Nanobody mutations at the surface of a DUF982 protein

An arginine at the end of a helix marks this site on a DUF982 domain-containing protein from Hyphomicrobiales. The starting nanobody meets its charge with two aspartates and lays a valine and a phenylalanine against it. All structures and binding effects here are computed predictions, and none was measured.

Target sequence: MAEDHFEVVTIETDQPGRLANITNTRQAAERLTEKWPAAHKGALYRKAVKACVDHLRGKKDAGAVRKAFIGAAREADIFVREGRHFG

Starting nanobody: QVQLQESGGGLVQAGGSLRLSCTYSGQIGYFQVFGWFRQAPGKERETVATIDSDNSFTQYADAVKGRFTISRDNAKDTVYLEMNSLKPEDTAVYYCASLGMIEDGELSINWGQGTQVTVSS

This is the structural model for those sequences.
């Protein structure tokens, strides 16, 4: 389900001093659409977009979205931390 | 470009039912998911239900499972949310949205204007 929570991923926002905590596909999708750094939409960004849509279509689980979203966040240089430390 | 228009909101007593409609128009060939979302005052917008545009696969938030039904009628370009056994905590502005990948690999989300549902005790 789109509200299936995954372990938190924390990213920087465009507001100084403000971080965003992402725990589900809806939050990830809104970030990828509305507030993503325009100059940093590369291959991993596109994989995260596909993962979000695939999850909503029942083709992938929430964990796949989380993994792809972390990749996109690192590509955009806005990744801060994972919630739990799993290497 | 996709335009979405919700209707069917209103005031209803707890235990009652409402049916929301979302009529869509424009270029819908890019969109792979339609959904209903809601936002109560002071809360983050949350997913209520989604439906795949091709095979009609549906998903529901746990809070509405068994009470709400999402469906669509392609002949009328309309997505529905049938809401039964309504509770005061279902009170929110309900938004219809379309979601999909567009030609450059970006995500497109198109939101309707929202329709108020108020469930009184």
């Amino acid at each position: 389900m789109a509200e299936d929570h995954f372990e938190v991923v924390t990213i920087e926002t465009d507001q100084p001093g403000r971080l965003a905590n992402i725990t589900n596909t809806r939050q990830a999708a809104e970030r990828l659409t509305e507030k993503w750094p325009a100059a940093h939409k590369g291959a991993l960004y596109r994989k995260a977009v596909k993962a979000c849509v695939d999850h909503l279509r029942g083709k992938k689980d929430a964990g796949a979205v989380r993994k792809a979203f972390i990749g996109a966040a690192r590509e955009a240089d806005i990744f801060v931390r994972e919630g739990r430390h799993f290497g | 470009q996709v335009q979405l228009q919700e209707s069917g909101g209103g005031l209803v007593q707890a235990g009652g039912s409402l049916r929301l409609s979302c009529t869509y128009s424009g270029q819908i060939g890019y969109f792979q998911v339609f959904g209903w979302f809601r936002q109560a005052p002071g809360k983050e917008r949350e997913t209520v239900a989604t439906i795949d545009s091709d095979n009609s696969f549906t998903q529901y938030a746990d809070a509405v499972k068994g009470r709400f039904t999402i469906s669509r009628d392609n002949a009328k370009d309309t997505v529905y949310l049938e809401m039964n056994s309504l509770k005061p905590e279902d009170t929110a502005v309900y938004y219809c949205a379309s979601l999909g990948m567009i030609e450059d690999g970006e995500l497109s989300i198109n939101w309707g204007q929202g329709t108020q549902v108020t469930v009184s005790s």

Residues are numbered sequentially along each chain, without an antibody numbering scheme. The arginine is target R57, and its binder partners are V33 in CDR1 and D52, D54 and F57 in CDR2. CDR3 covers a helical surface around target A29, T33 and V49, while the framework meets target R26 and the N-terminus. Each variant is compared with its parent, the best design so far.

1. Does L107I strengthen or weaken the complex with the target? Prediction: It weakens it. In CDR3, L107 rests against target A29 and V49. Isoleucine keeps V49 but trades A29 for target L32 and T33, and binder Q59 loses a hydrogen bond to the backbone of target M1. The two side chains are equal in size, so branching closer to the backbone probably fits this patch less well. Leucine stays.

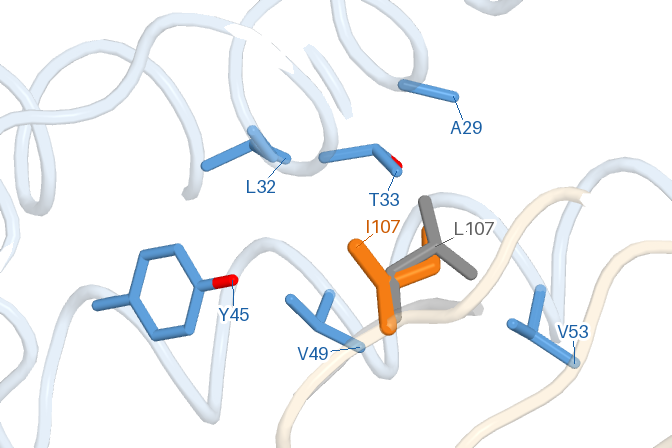
L107I among target A29, L32, T33 and V49, with the old side chain gray, the new one orange and target residues blue. Each close-up shows one of several predicted models, with close polar atoms joined by dashes; the text follows the consensus of the predictions, so the two can differ.

2. Does D104T reduce binding to the target? Prediction: No, it increases it. This CDR3 position only grazes target R46, whether it holds aspartate or threonine. The mutation removes a negative charge and may alter the loop's preferred shape, but the contacts do not explain the gain. D104T joins the parent.

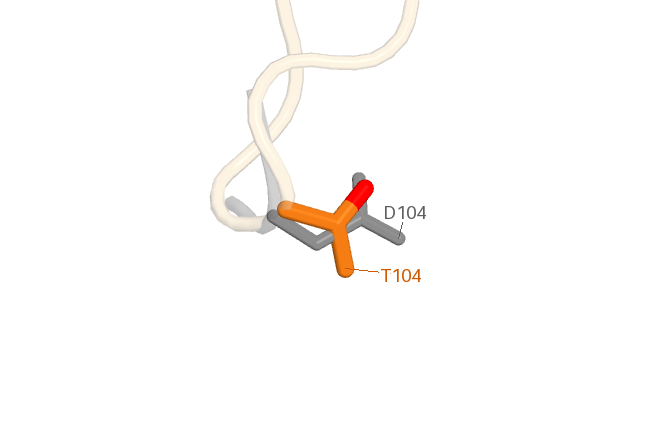
D104T, with no target residue near enough to be drawn.

3. Does F57W help or harm binding? Prediction: It harms it. Binder F57 lies against target R57 and G58, whereas tryptophan keeps only G58. Binder T50 gains a hydrogen bond to the backbone of target L56, yet the larger ring system seems a poorer match for the end of this helix. The parent keeps F57.

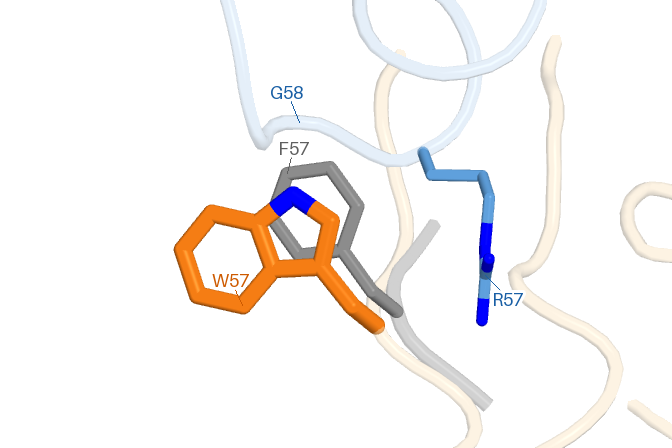
F57W beside target R57 and G58.

4. Does V33N/Q59N/E106W strengthen or weaken the complex? Prediction: It weakens it greatly. In the parent, V33 touches target L56 and R57, Q59 hydrogen-bonds to the backbone of target M1, H55 and L56, and E106 forms a salt bridge with target K41. The variant cannot be placed reliably on the target and is dropped. Added polarity at 33, shorter reach at 59 or lost charge at 106 could each contribute.

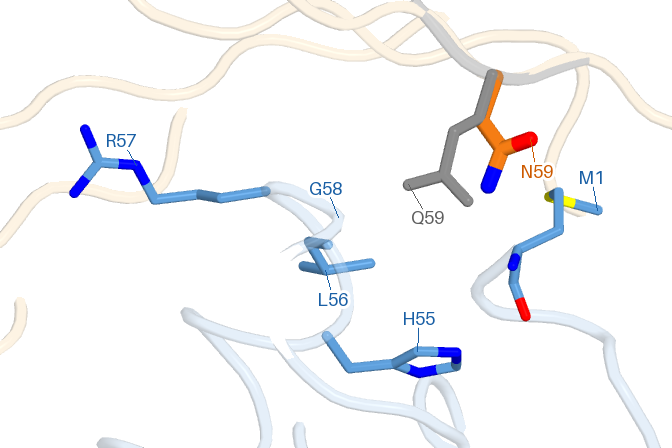
Q59N, with the variant laid onto the parent's pose, near target M1, H55 and L56.

5. Does D52E/F57W/T104I reduce binding? Prediction: Yes, it reduces it sharply. The mutations lengthen an acid paired with target R57, enlarge the ring beside it and make a peripheral CDR3 residue hydrophobic. No dependable bound arrangement emerges, so the new contacts are unknown. F57W is unfavorable alone, but the roles of the other two cannot be separated. The parent stands.

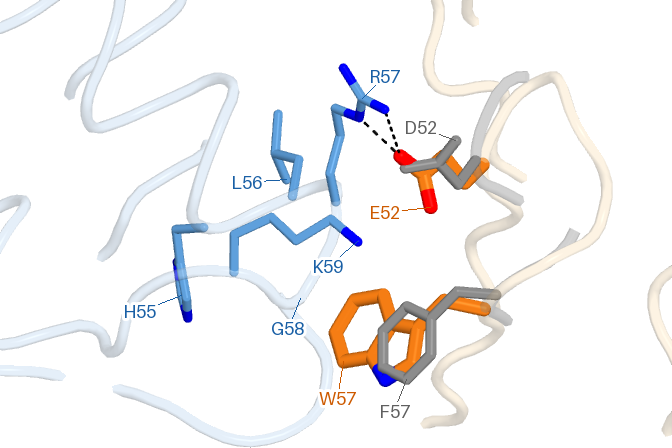
F57W and D52E near target L56, R57 and G58.

6. Plainly put, does L99F help or harm binding? Prediction: It helps. L99 in CDR3 hardly reaches target L56, while phenylalanine packs against it, probably filling spare hydrophobic space. Binder R45 and Q59 gain contact with target R26 and G58 respectively, and binder T50 hydrogen-bonds to the backbone of target L56, although binder F57 loses touch with target R57. L99F is carried forward.

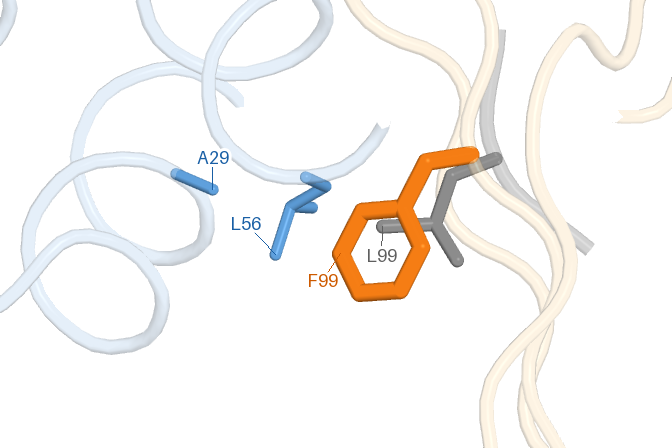
L99F with target A29 and L56.

7. Does V33Y make the complex stronger or weaker? Prediction: Much weaker. The compact valine sits against target L56 and R57. Tyrosine instead contacts target V53 and R57, hydrogen-bonding to the latter, and the binder shifts. New contacts form, but binder Q32 leaves target V53 and R57, and binder F37 moves from target R26 to L56. The ring appears too large for the original arrangement, and V33 stays.

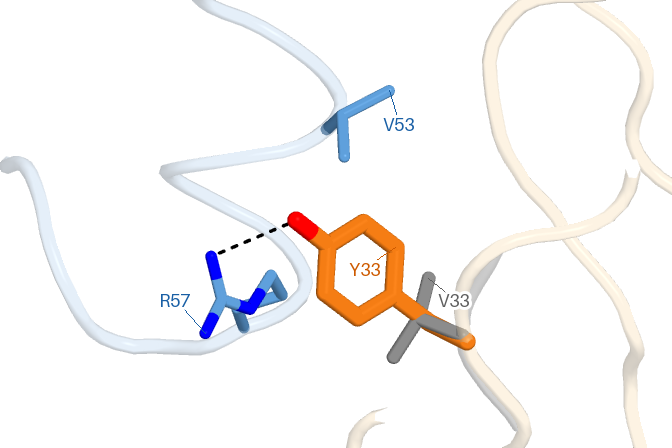
V33Y, with the parent laid onto the new pose, beside target V53 and R57.

8. Does F57Y reduce binding to the target? Prediction: No, binding holds about level. Both rings lie on target G58, and the added hydroxyl finds no steady partner. Binder Q59 loses its hydrogen bond to the backbone of target M1 at little apparent cost. With no clear gain, the parent keeps phenylalanine.

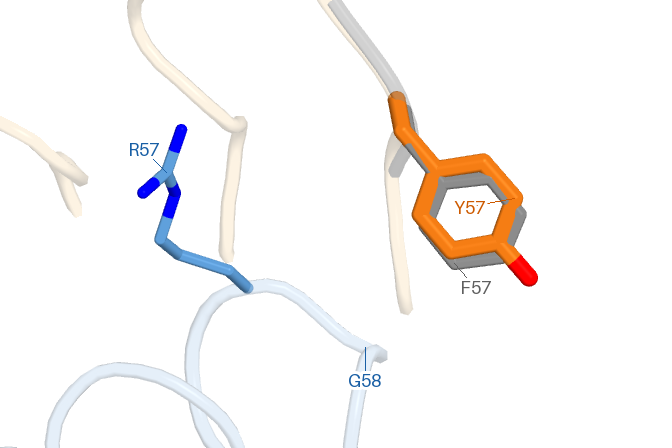
F57Y beside target R57 and G58.

9. Does Y30D/F31N/I102T help or harm binding? Prediction: It harms it badly. None of the original residues, two in CDR1 and one in CDR3, touches the target steadily. N31 adds a hydrogen bond to target R57, but neighboring binder Q32 loses target V53 and R57, and binder Q59 loses target G58. The replaced side chains may support the shapes of their loops. All three are retained.

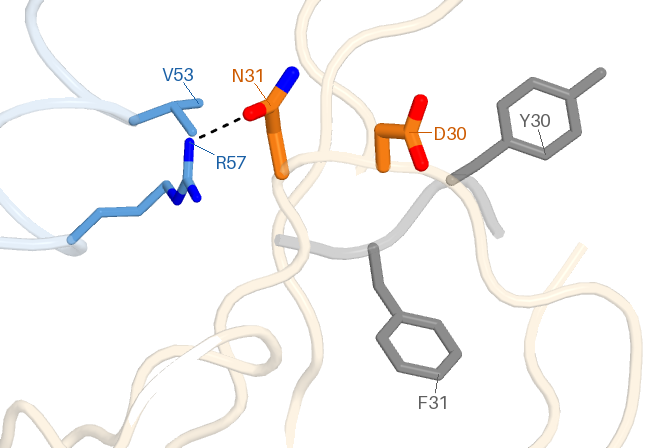
F31N and Y30D, with the parent laid onto the new pose, near target V53 and R57.

10. Does S56G/G100A/M101Q strengthen or weaken the complex? Prediction: It strengthens it. In CDR3, glutamine preserves methionine's packing against target V49 and K50, and its amide adds a hydrogen bond to the backbone of target R46. Binder position 56 still makes no lasting contact, and 100 still only brushes target V53. The new bond is a plausible contributor, though its effect is not isolated. All three mutations enter the parent.

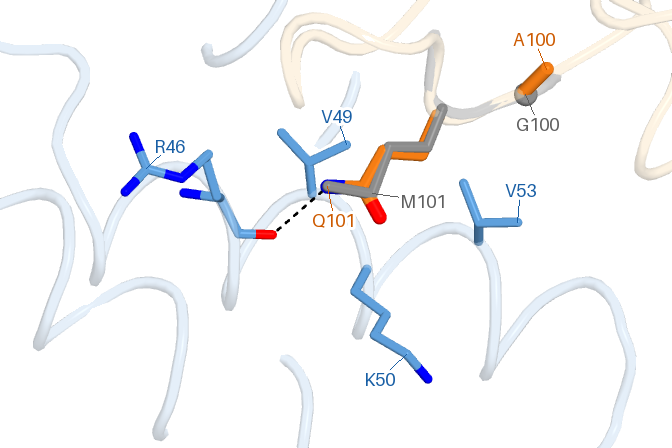
M101Q and G100A with target R46, V49, K50 and V53.

11. Does D52Y/T104L/I109L reduce binding? Prediction: Yes, by a wide margin. Tyrosine at 52 replaces the salt bridge to target R57 with a hydrogen bond. Position 104 stays peripheral, and L109 covers target A29, E30 and T33 as isoleucine does. Elsewhere, binder Q32 loses target V53 and binder Q101 loses its bond to target R46. The missing charge pair is a reasonable suspect among several changes. The variant is discarded.

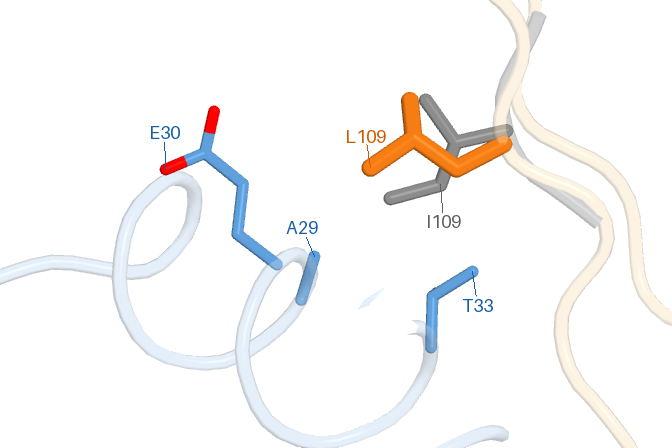
I109L against target A29, E30 and T33.

12. Is G105M a help or a harm to binding? Prediction: A large harm. This CDR3 glycine skims target Y45, R46 and V49, while methionine packs on R46 alone. That added packing does not explain the loss. The loop may need glycine's backbone freedom, or its lack of a side chain, to lie close to the helix. G105 remains.

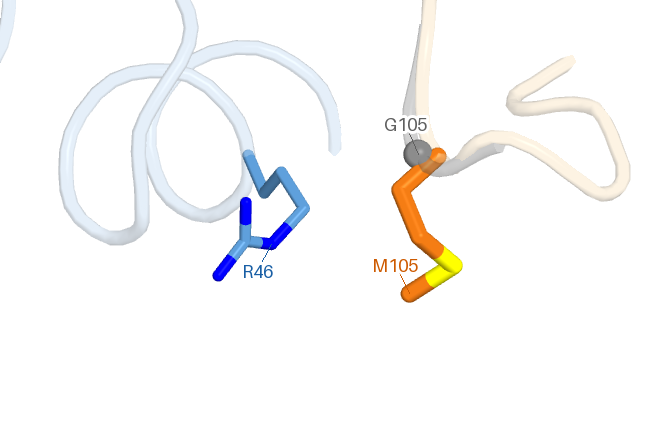
G105M beside target R46.

13. Does D52A/D54A/Q101M strengthen or weaken the complex? Prediction: It weakens it. The alanines remove both salt bridges to target R57, although A52 still touches it. Methionine at 101 keeps target V49 and K50 but gives up the bond to the backbone of target R46. Binder F31 gains packing on target K50, V53 and R57, which apparently cannot offset the lost polar contacts. The parent is unchanged.

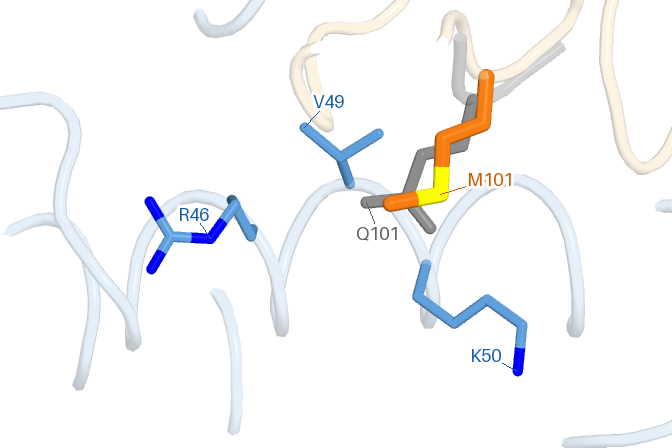
Q101M with target R46, V49 and K50.

14. Does Q101L reduce binding to the target? Prediction: Yes, severely. Leucine holds on to target V49 but loses both the packing on target K50 and the hydrogen bond to the backbone of target R46. Binder T47 also parts from target M1. This single mutation suggests that a long side chain with a polar tip fits here better than a shorter, branched hydrocarbon. Q101 stays.

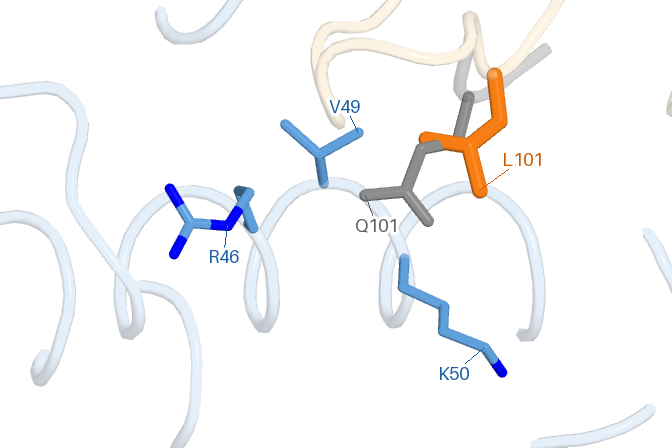
Q101L with target R46, V49 and K50.

15. Does Q32S/D54A/Q101E help or harm binding? Prediction: It harms it. Serine scarcely reaches target V53, where Q32 packs, and A54 cannot form a salt bridge with target R57. Glutamate at 101 lacks glutamine's hydrogen-bond donor and keeps only target V49. Leucine keeps that same contact yet fares worse, so contacts alone do not explain the size of the loss. None of these mutations is kept.

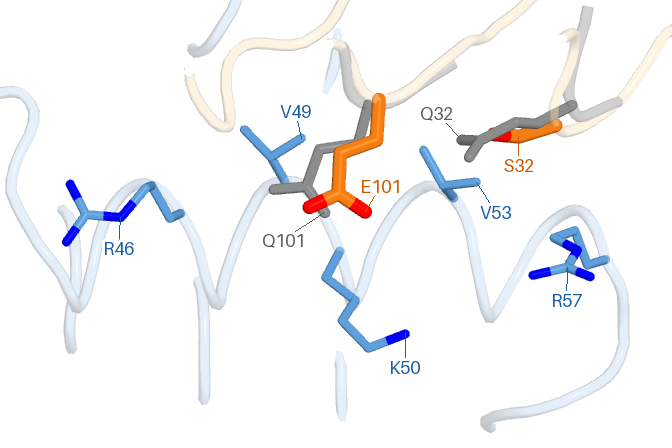
Q101E and Q32S near target R46, V49, K50, V53 and R57.

16. Does F57Y strengthen or weaken the complex in the current parent? Prediction: It does neither to any clear degree. With glycine now next door at binder position 56, tyrosine again rests on target G58 just as phenylalanine does. The shared six-membered ring seems to supply the useful contact. F57 is retained.

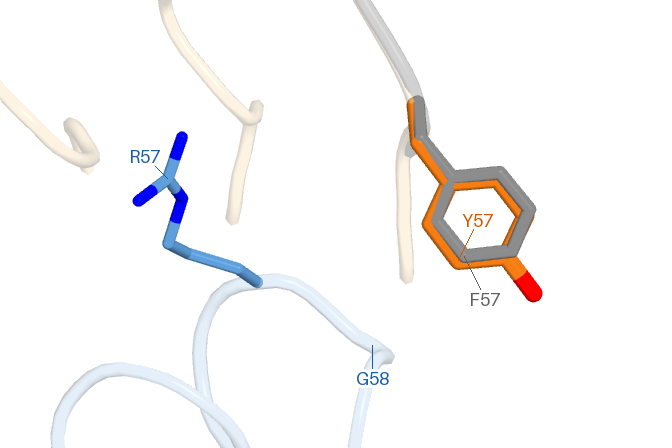
F57Y next to target R57 and G58.

17. Does Q32Y/D54Q/Q101W reduce binding? Prediction: Yes, it reduces it greatly. Y32 loses glutamine's contact with target V53, and Q54 offers target R57 a hydrogen bond in place of a salt bridge. W101 touches target K50 but loses V49 and the bond to the R46 backbone. Poorly fitting rings and the lost charge may all play a part. The parent stands.

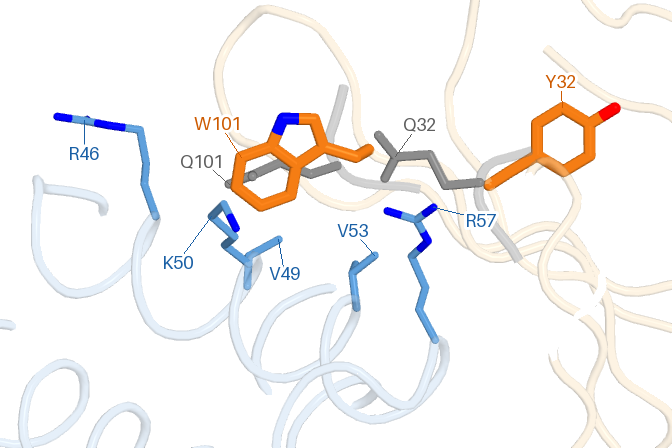
Q101W and Q32Y near target R46, V49, K50, V53 and R57.

The best design overall carries S56G/L99F/G100A/M101Q/D104T. It is predicted to bind far better than the starting nanobody, and its interface is modelled with confidence.

Final nanobody: QVQLQESGGGLVQAGGSLRLSCTYSGQIGYFQVFGWFRQAPGKERETVATIDSDNGFTQYADAVKGRFTISRDNAKDTVYLEMNSLKPEDTAVYYCASFAQIETGELSINWGQGTQVTVSS

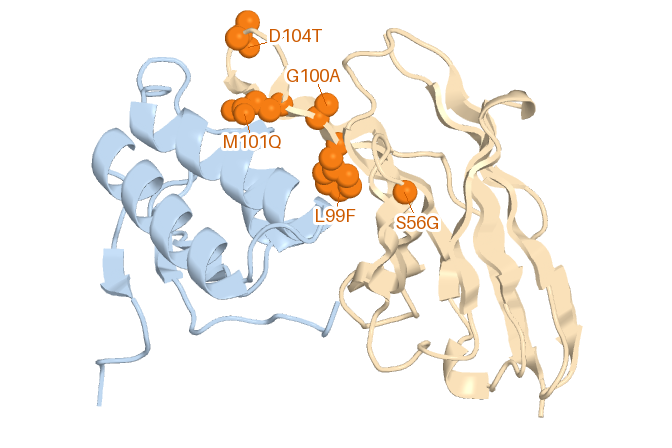
The whole final complex, with the target pale blue, the binder pale orange and side chains that differ from the start as orange spheres.

Around target L56 and R57, the predictions favor a binder with a compact valine at 33, phenylalanine at 99 and aspartates at 52 and 54, although the evidence for the aspartates comes only from combined mutations. Phenylalanine or tyrosine at binder position 57 covers target G58. Binder Q59 bonds to the nearby target backbone, and binder Q32 rests on target V53, a contact missing from several variants predicted to bind less well.

Along the helices, the predictions favor glutamine at binder position 101, which combines packing with a backbone hydrogen bond, together with glycine at 105 and leucine at 107. The best design also keeps I109 against target A29, E30 and T33, and pairs E44 and E106 with target R26 and K41 respectively. The changes to avoid are extra bulk at binder positions 33 and 105, tryptophan at 57, leucine at 101, isoleucine at 107 and, more tentatively, any loss of negative charge beside target R57.